Side-chain substitutions in a minibinder against an ArpU family regulator

The target is an ArpU family phage transcriptional regulator from Lentilactobacillus hilgardii.

Target sequence: MSTETINHQINQGATIKKAKQFLKEYDSWHLTTLRLRQASQIRVLSPVEEKQLAKASFECQVRQKTLDVMRETDDVSSLLADLLRWRYLCHWTVPKICQQLADKYQLGYLSERTYMRYQNHAILNFAILCPIDLLIQKN

Starting binder sequence: QKLSDLEELRYRILARIMVVQVRENGKKKSKEETIKILAEEFREIAKEYGVHISKREARKIIKEVWEEE

Structure prediction before any mutation:
């Protein structure tokens, strides 16, 4: 099924909302990996803890690897992937991201209005590519 | 029939995650044994997300990703 076909079948606003929350959850999963990896350096993890670490690690990696594939696709997707990584994984401010995108992609000036449009586009493309089902269907 | 290009990209994202996790953990098993184990885990994770992959195809994907990573 093509990207264009999917765009016609989904509720884009709802999909962006769900995918944005999914991206925001990176911090919680990342913190869990840090805590359990630190614990594993000084003791043996229980079977429950091993499963928790594997799950948290997967949640971090699915976000990172989806962004990696976006970056490898073409120049537009690479810009969109950088935007998402800097915003949701690195927690850069919007002004800092705008400056860095303008510099890296030779855009001159990137307004915050244009940034928001790019962010929504990036989140939607992420949701479409992500192997976890983030798509909200139209009726 | 053919898998869509999008489905293939999604499968390969899953495979990349699993290969990276195993290689970062530094487990001491043979490459072939590791690929076999990963392929089965890959099939289980994919099934949880509604993706059904044959045992043969799973091993092929894991092997290809292993060489890329």

All structures and outcomes described here are predicted by a model, and none has been measured.

Candidate 1 makes the substitutions Leu6Ile/Arg16Met/Ile17Ala in the binder's first helix. Leu6 rests on target Ile128 and Leu129, Arg16 lies along target Lys65 and forms a salt bridge with Glu72, and Ile17 meets target Phe58, Gln61, Val62 and Lys65. Provided these substitutions are present, the binder's hold on the target is predicted to tighten, and this candidate becomes the running best.

Ile6 only grazes the target's N-terminal residues and Ile128. Met16 keeps target Lys65 but has no salt bridge, and Ala17 keeps target Phe58, Gln61 and Val62. Binder Leu3, Met18 and Gln21 newly reach target Met1, Phe58 and Ala54, respectively. The small alanine may let the helix settle closer, but no single substitution can be credited.

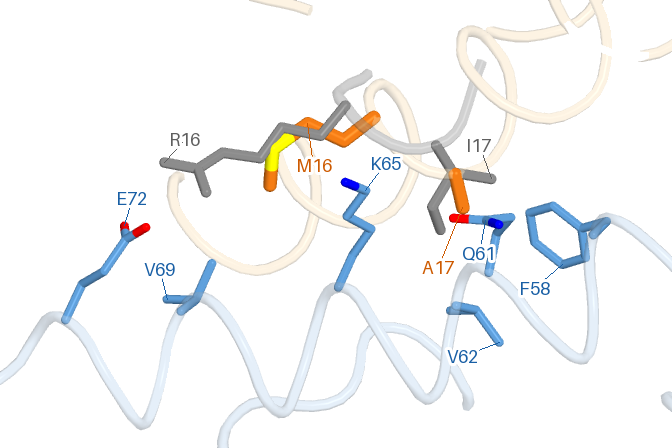
Ile17Ala and Arg16Met are shown with old side chains in gray, new ones in orange, and target Phe58, Gln61, Val62, Lys65, Val69 and Glu72 in blue. In every panel, a dashed line is a polar contact in that particular model; the text counts only contacts that most of the models share.

Candidate 2 introduces Arg10Trp in the first helix, where the arginine hydrogen-bonds to the backbone of target Ile128 and lies against Leu129 and Pro131. Its predicted affinity is far lower than that of the running best. The model can no longer place the binder with confidence. A rigid indole probably cannot reproduce the hydrogen bond made by the long, flexible arginine.

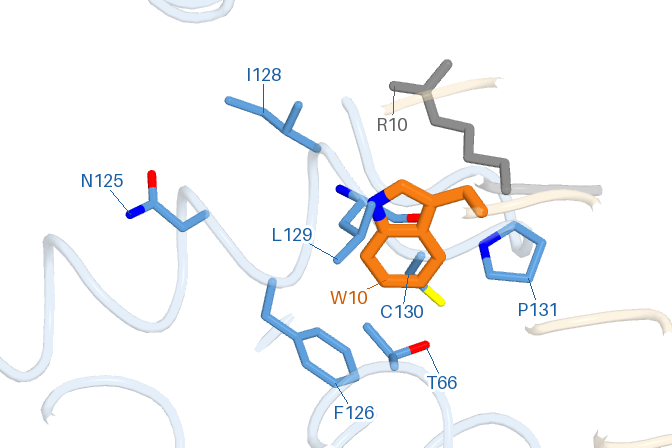
Arg10Trp is laid onto the earlier design's pose, near target Ile128, Leu129, Cys130 and Pro131.

Candidate 3 carries Ile13Thr, at a first-helix position surrounded by target Lys65, Thr66, Val69, Leu129 and Pro131. The computed outcome is a loss of binding, so isoleucine stays. Threonine still meets target Lys65, Thr66 and Pro131 but loses Val69 and Leu129. The smaller, more polar side chain seems to fill this largely nonpolar site less well.

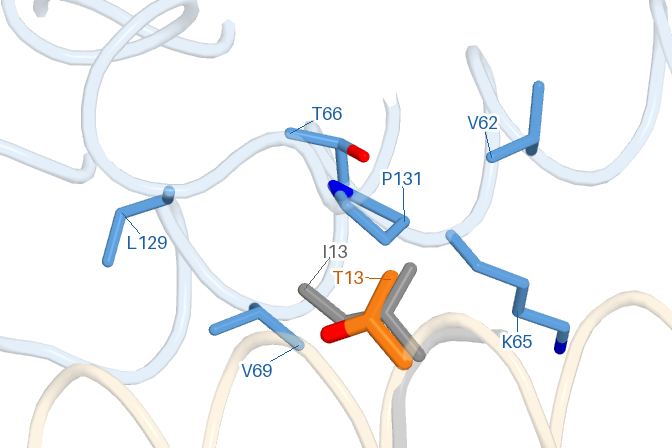
Ile13Thr is shown among target Lys65, Thr66, Val69, Leu129 and Pro131.

Candidate 4 makes the substitution Ala17Met, where the binder's alanine faces target Phe58, Gln61 and Val62. With methionine present, the hold on the target is expected to loosen greatly. No reliable bound arrangement emerges. Although the starting design accommodates isoleucine here, the longer methionine probably needs more room than the running best leaves between the helices.

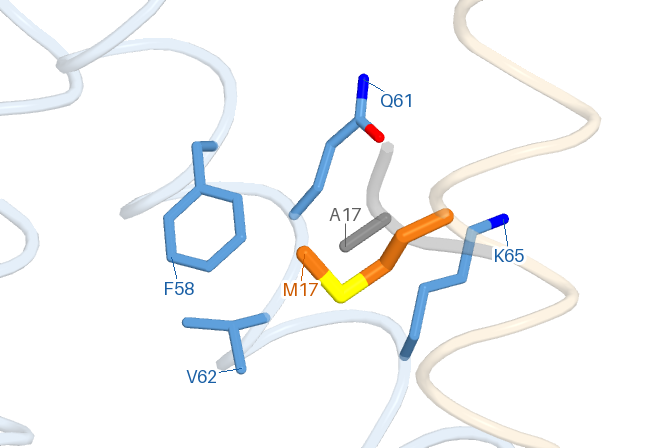
Ala17Met is shown opposite target Phe58, Gln61, Val62 and Lys65.

Candidate 5 combines Arg10Tyr/Met16Leu/Glu24Ile along the first helix. Arg10 bonds to the backbone of target Ile128, Met16 leans on target Lys65, and Glu24 forms a salt bridge with target Arg37. Modelled affinity falls far below that of the running best, and the binder's placement becomes uncertain. Losing Arg10 could be enough, as candidate 2 suggests, but the other substitutions may contribute.

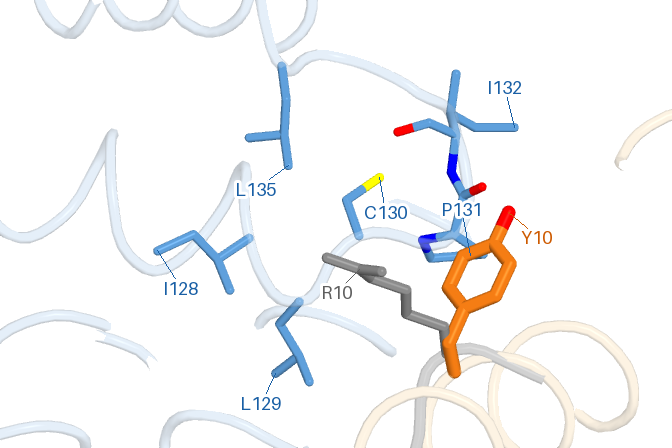
Arg10Tyr is overlaid on the earlier design's pose, beside target Ile128, Leu129, Cys130 and Pro131.

Candidate 6 places Leu3Pro in the binder's opening loop, where leucine touches target Met1 and the two backbones share a hydrogen bond. The predicted outcome is no real change in binding, and the running best keeps leucine. Proline, which has no backbone amide hydrogen, makes no lasting target contact. This link between chain ends therefore appears to add little.

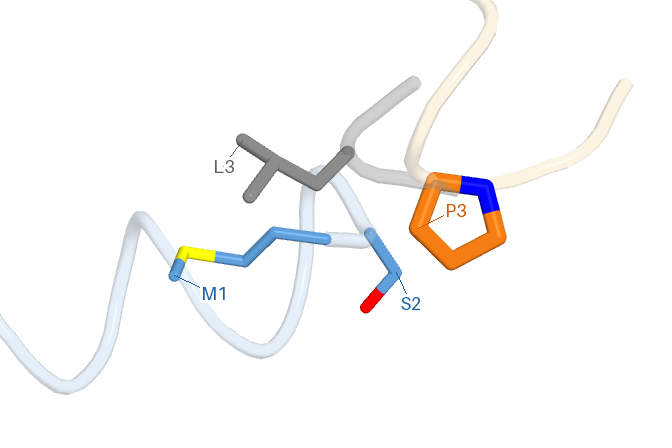
Leu3Pro is shown with target Met1 and Ser2.

Candidate 7 alters the binder's second helix with Tyr49Phe. In the running best, the tyrosine only brushes target Pro131, Ile132 and Asp133. With phenylalanine in its place, the hold is predicted to stay about the same, and the substitution is not kept. The ring retains a light touch on target Pro131, which suggests that the hydroxyl contributes little.

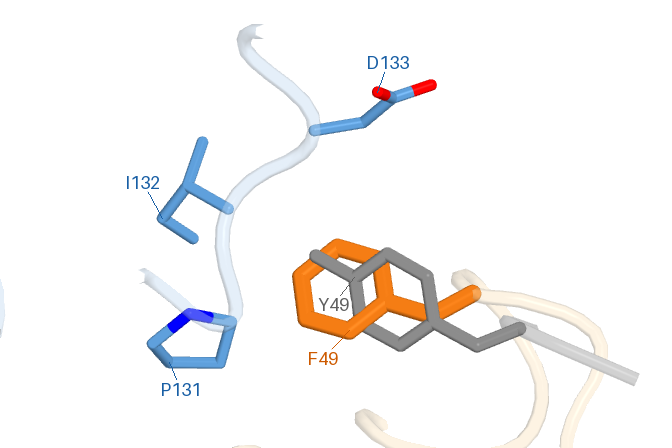
Tyr49Phe is shown beside target Pro131, Ile132 and Asp133.

Candidate 8, Tyr49His, replaces the same tyrosine at the edge of target Pro131, Ile132 and Asp133. Its predicted affinity is higher than that of the running best, and histidine is carried forward. The smaller, more polar ring has no persistent contact with the target, so the contacts do not explain the gain.

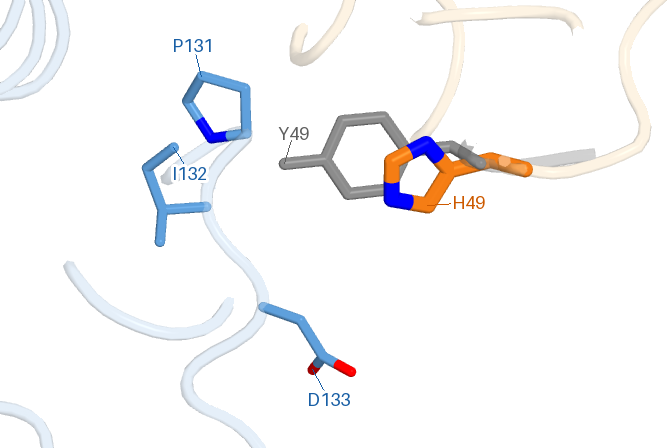
Tyr49His is shown beside target Pro131, Ile132 and Asp133.

Candidate 9 introduces Ile45Phe, also in the second helix. This isoleucine meets target Phe58 in the starting design but has no consistent target partner in the running best. The modelled outcome is a gain in binding, and the substitution is kept. Phe45 lightly touches target Pro131 and Ile132, while binder Ile6 now rests against the target's own Ile6. The larger ring may adjust how the binder sits, although such faint contacts are thin evidence.

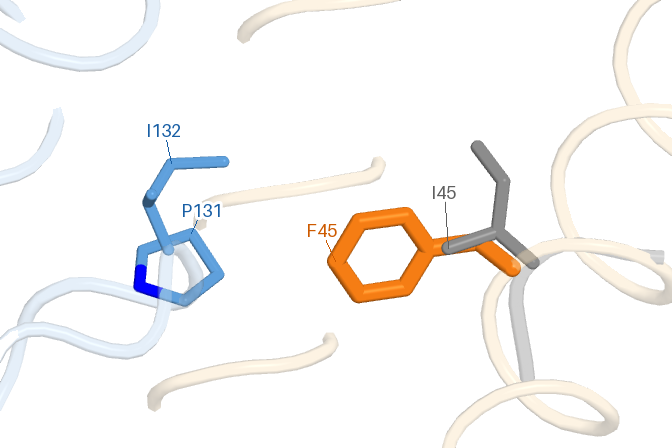
Ile45Phe is shown near target Pro131 and Ile132.

Candidate 10 carries Val20Ala in the first helix, where valine contacts target Gln61 and Lys65. Provided alanine is present, the hold is predicted to tighten, and this becomes the running best. Ala20 touches only target Gln61, but binder Met16 gains target Val69 and binder Glu24 settles against target Arg37. Removing bulk one turn from binder Ala17 plausibly lets the neighboring side chains fit more closely.

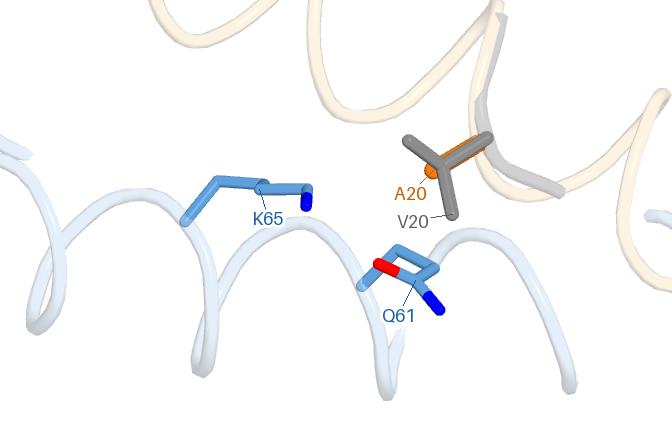
Val20Ala is shown with target Gln61 and Lys65.

Candidate 11 makes the substitution Asn25Lys toward the end of the first helix. The asparagine hydrogen-bonds to target Arg37 and touches Leu53. Computed affinity is lower than that of the running best, so asparagine stays. Lysine trades those contacts for a salt bridge with target Glu50, and binder Glu24 shifts its packing from target Arg37 to Gln61. The new charge pair apparently does not repay the disturbance around target Arg37, which may also repel the lysine.

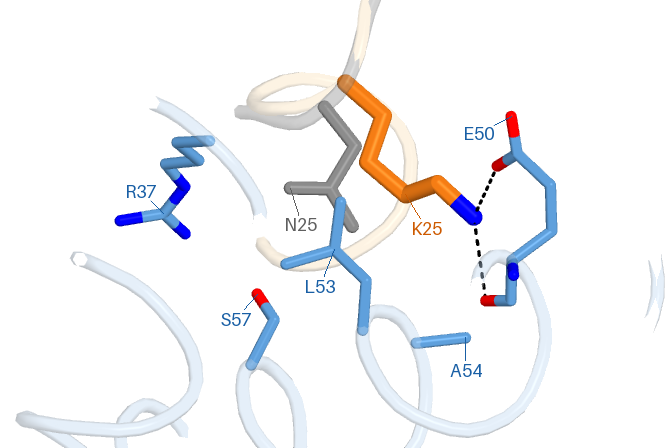
Asn25Lys is shown among target Arg37, Glu50, Leu53, Ala54 and Ser57.

Candidate 12 carries Ile13Gln, replacing the binder side chain nestled among target Lys65, Thr66, Val69, Leu129 and Pro131. The predicted outcome is a large loss of binding. The model finds no dependable way to seat the binder. In keeping with the threonine result, the likely cost is burying a polar group where it has few partners to replace water.

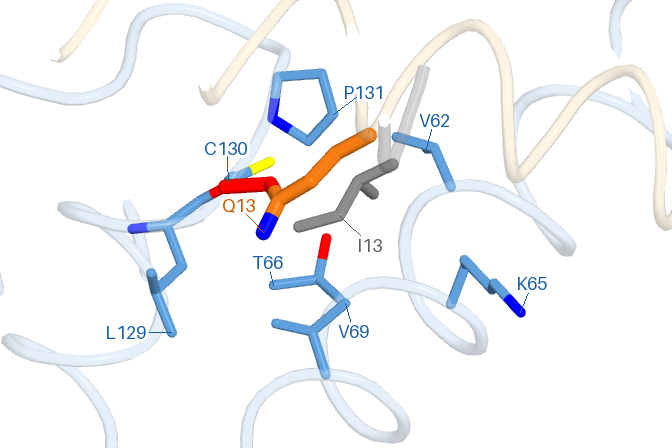
Ile13Gln is shown among target Lys65, Thr66, Val69, Leu129 and Pro131.

Candidate 13 combines Ile13Asn/Leu14Met/Gln21Met in the first helix. Ile13 occupies the site just described, Leu14 spans target Phe58 and Pro131, and Gln21 lies on target Ala54, Ser57 and Phe58. With all three substitutions present, the hold is expected to loosen sharply, and none is kept.

Both methionines retain their predecessors' partners. Asn13 keeps target Val69 and Pro131 and hydrogen-bonds to the backbone of Leu129, but loses Lys65 and Thr66. Binder Arg10 exchanges its packing against target Cys130 and Pro131 for a hydrogen bond to the Cys130 backbone. Binder Met16 leaves target Val69, while binder Phe45 meets target Pro131 more fully. The new hydrogen bonds seem a poor trade for the lost packing. The other results at position 13 make asparagine the main suspect, though its effect is not isolated.

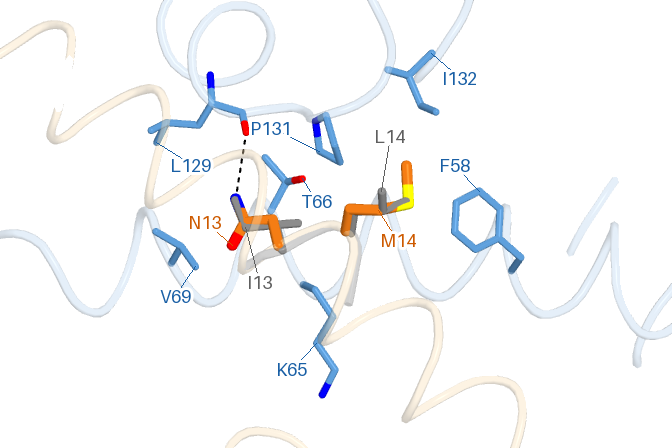
Ile13Asn and Leu14Met are shown with target Phe58, Lys65, Thr66, Val69, Leu129 and Pro131.

Candidate 14 introduces Met18Phe, where the first-helix methionine lies against target Phe58. Predicted affinity is far lower than that of the running best. The new ring only skims target Phe58, which binder Phe45 and His49 now contact. Binder Gln21 loses target Ala54, and binder Lys2 gains target Ser2. Flexible methionine probably molds to the target's ring in a way that rigid phenylalanine cannot.

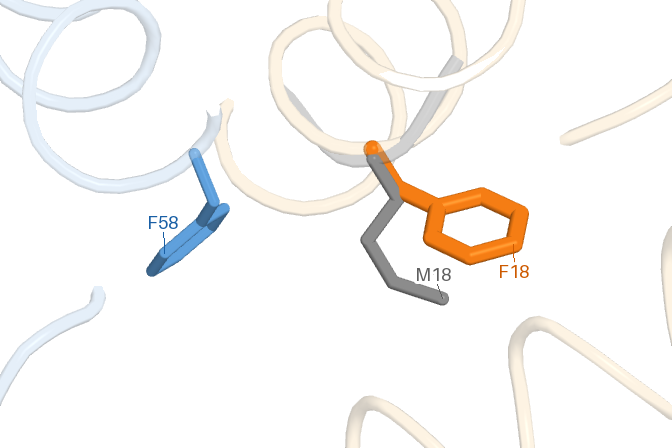
Met18Phe is shown next to target Phe58.

Candidate 15 carries Arg10Leu. In the running best, this arginine bonds to the backbone of target Ile128 and runs along Leu129, Cys130 and Pro131. The computed outcome is a large loss of binding, with no trustworthy placement of the binder. Leucine offers nonpolar surface but no side-chain hydrogen bond. Since it fares as poorly as tryptophan, the site seems to need arginine's reach and polar tip.

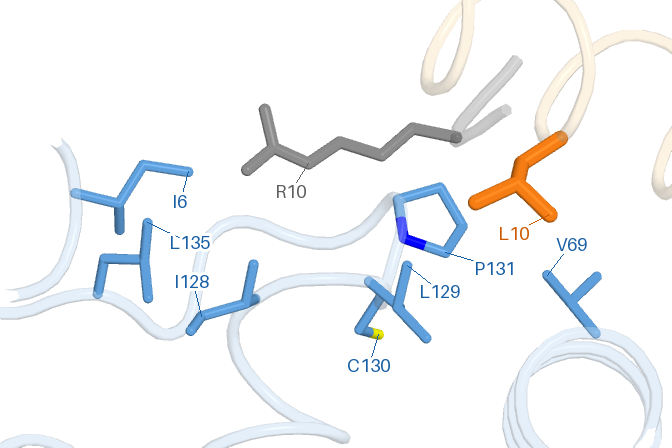
Arg10Leu is shown near target Ile128, Leu129, Cys130 and Pro131.

Candidate 16 combines Leu9Asp/Ile13Arg/Phe45His. Binder Leu9 and Ile13, a helical turn apart, both cover target Val69 and Leu129, while binder Phe45 grazes target Pro131. With these substitutions present, the hold is predicted to loosen greatly, and the running best stands. The bound arrangement is too uncertain to show new contacts. Placing charges on a nonpolar patch is a likely cause, though the three effects cannot be separated.

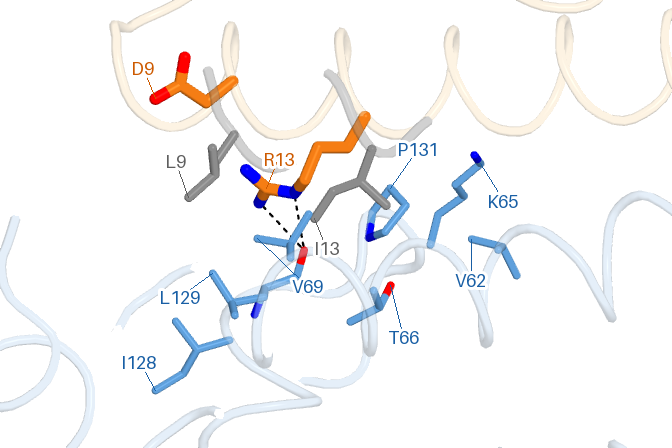
Ile13Arg and Leu9Asp are shown with target Lys65, Thr66, Val69, Ile128, Leu129 and Pro131.

The best design overall is candidate 10, which carries Leu6Ile/Arg16Met/Ile17Ala/Val20Ala/Ile45Phe/Tyr49His. It is predicted to bind far better than the starting design, and its interface is modelled with confidence.

Final binder sequence: QKLSDIEELRYRILAMAMVAQVRENGKKKSKEETIKILAEEFREFAKEHGVHISKREARKIIKEVWEEE

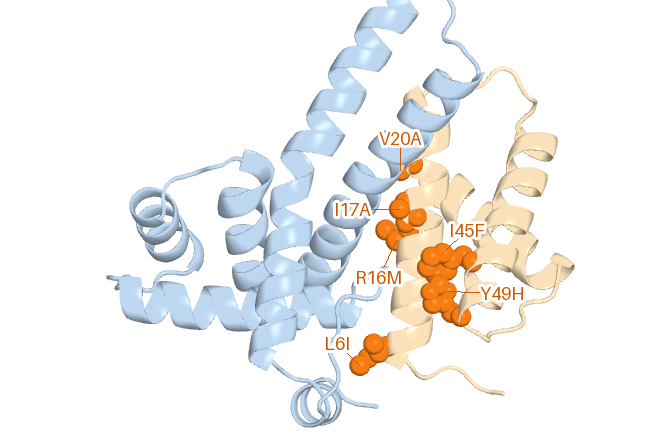
The whole final complex is shown with the target in pale blue, the binder in pale orange, and side chains that differ from the start as orange spheres.

The predictions favor a binder whose first helix carries the interface. At its center they favor Arg10, bonded to the backbone of target Ile128, and nonpolar Ile13, which joins binder Leu9 over target Val69 and Leu129. Binder Leu14 and a flexible Met18 cover target Phe58, with Ile6 and Met16 of the binder extending the nonpolar face. Small residues are favored opposite target Gln61, at binder positions 17 and 20. Polar contacts complete the fit, with binder Glu24 and Asn25 engaging target Arg37 and binder Glu69 pairing with target Lys65. In the second helix, Phe45 and His49 are favored despite little direct contact.

The predictions argue against aromatic or aliphatic replacements for binder Arg10, polar residues at position 13, a long side chain at 17, a rigid ring at 18 and lysine at 25. On this target, they favor preserving close packing and the existing hydrogen bonds over gaining a new polar contact at their expense.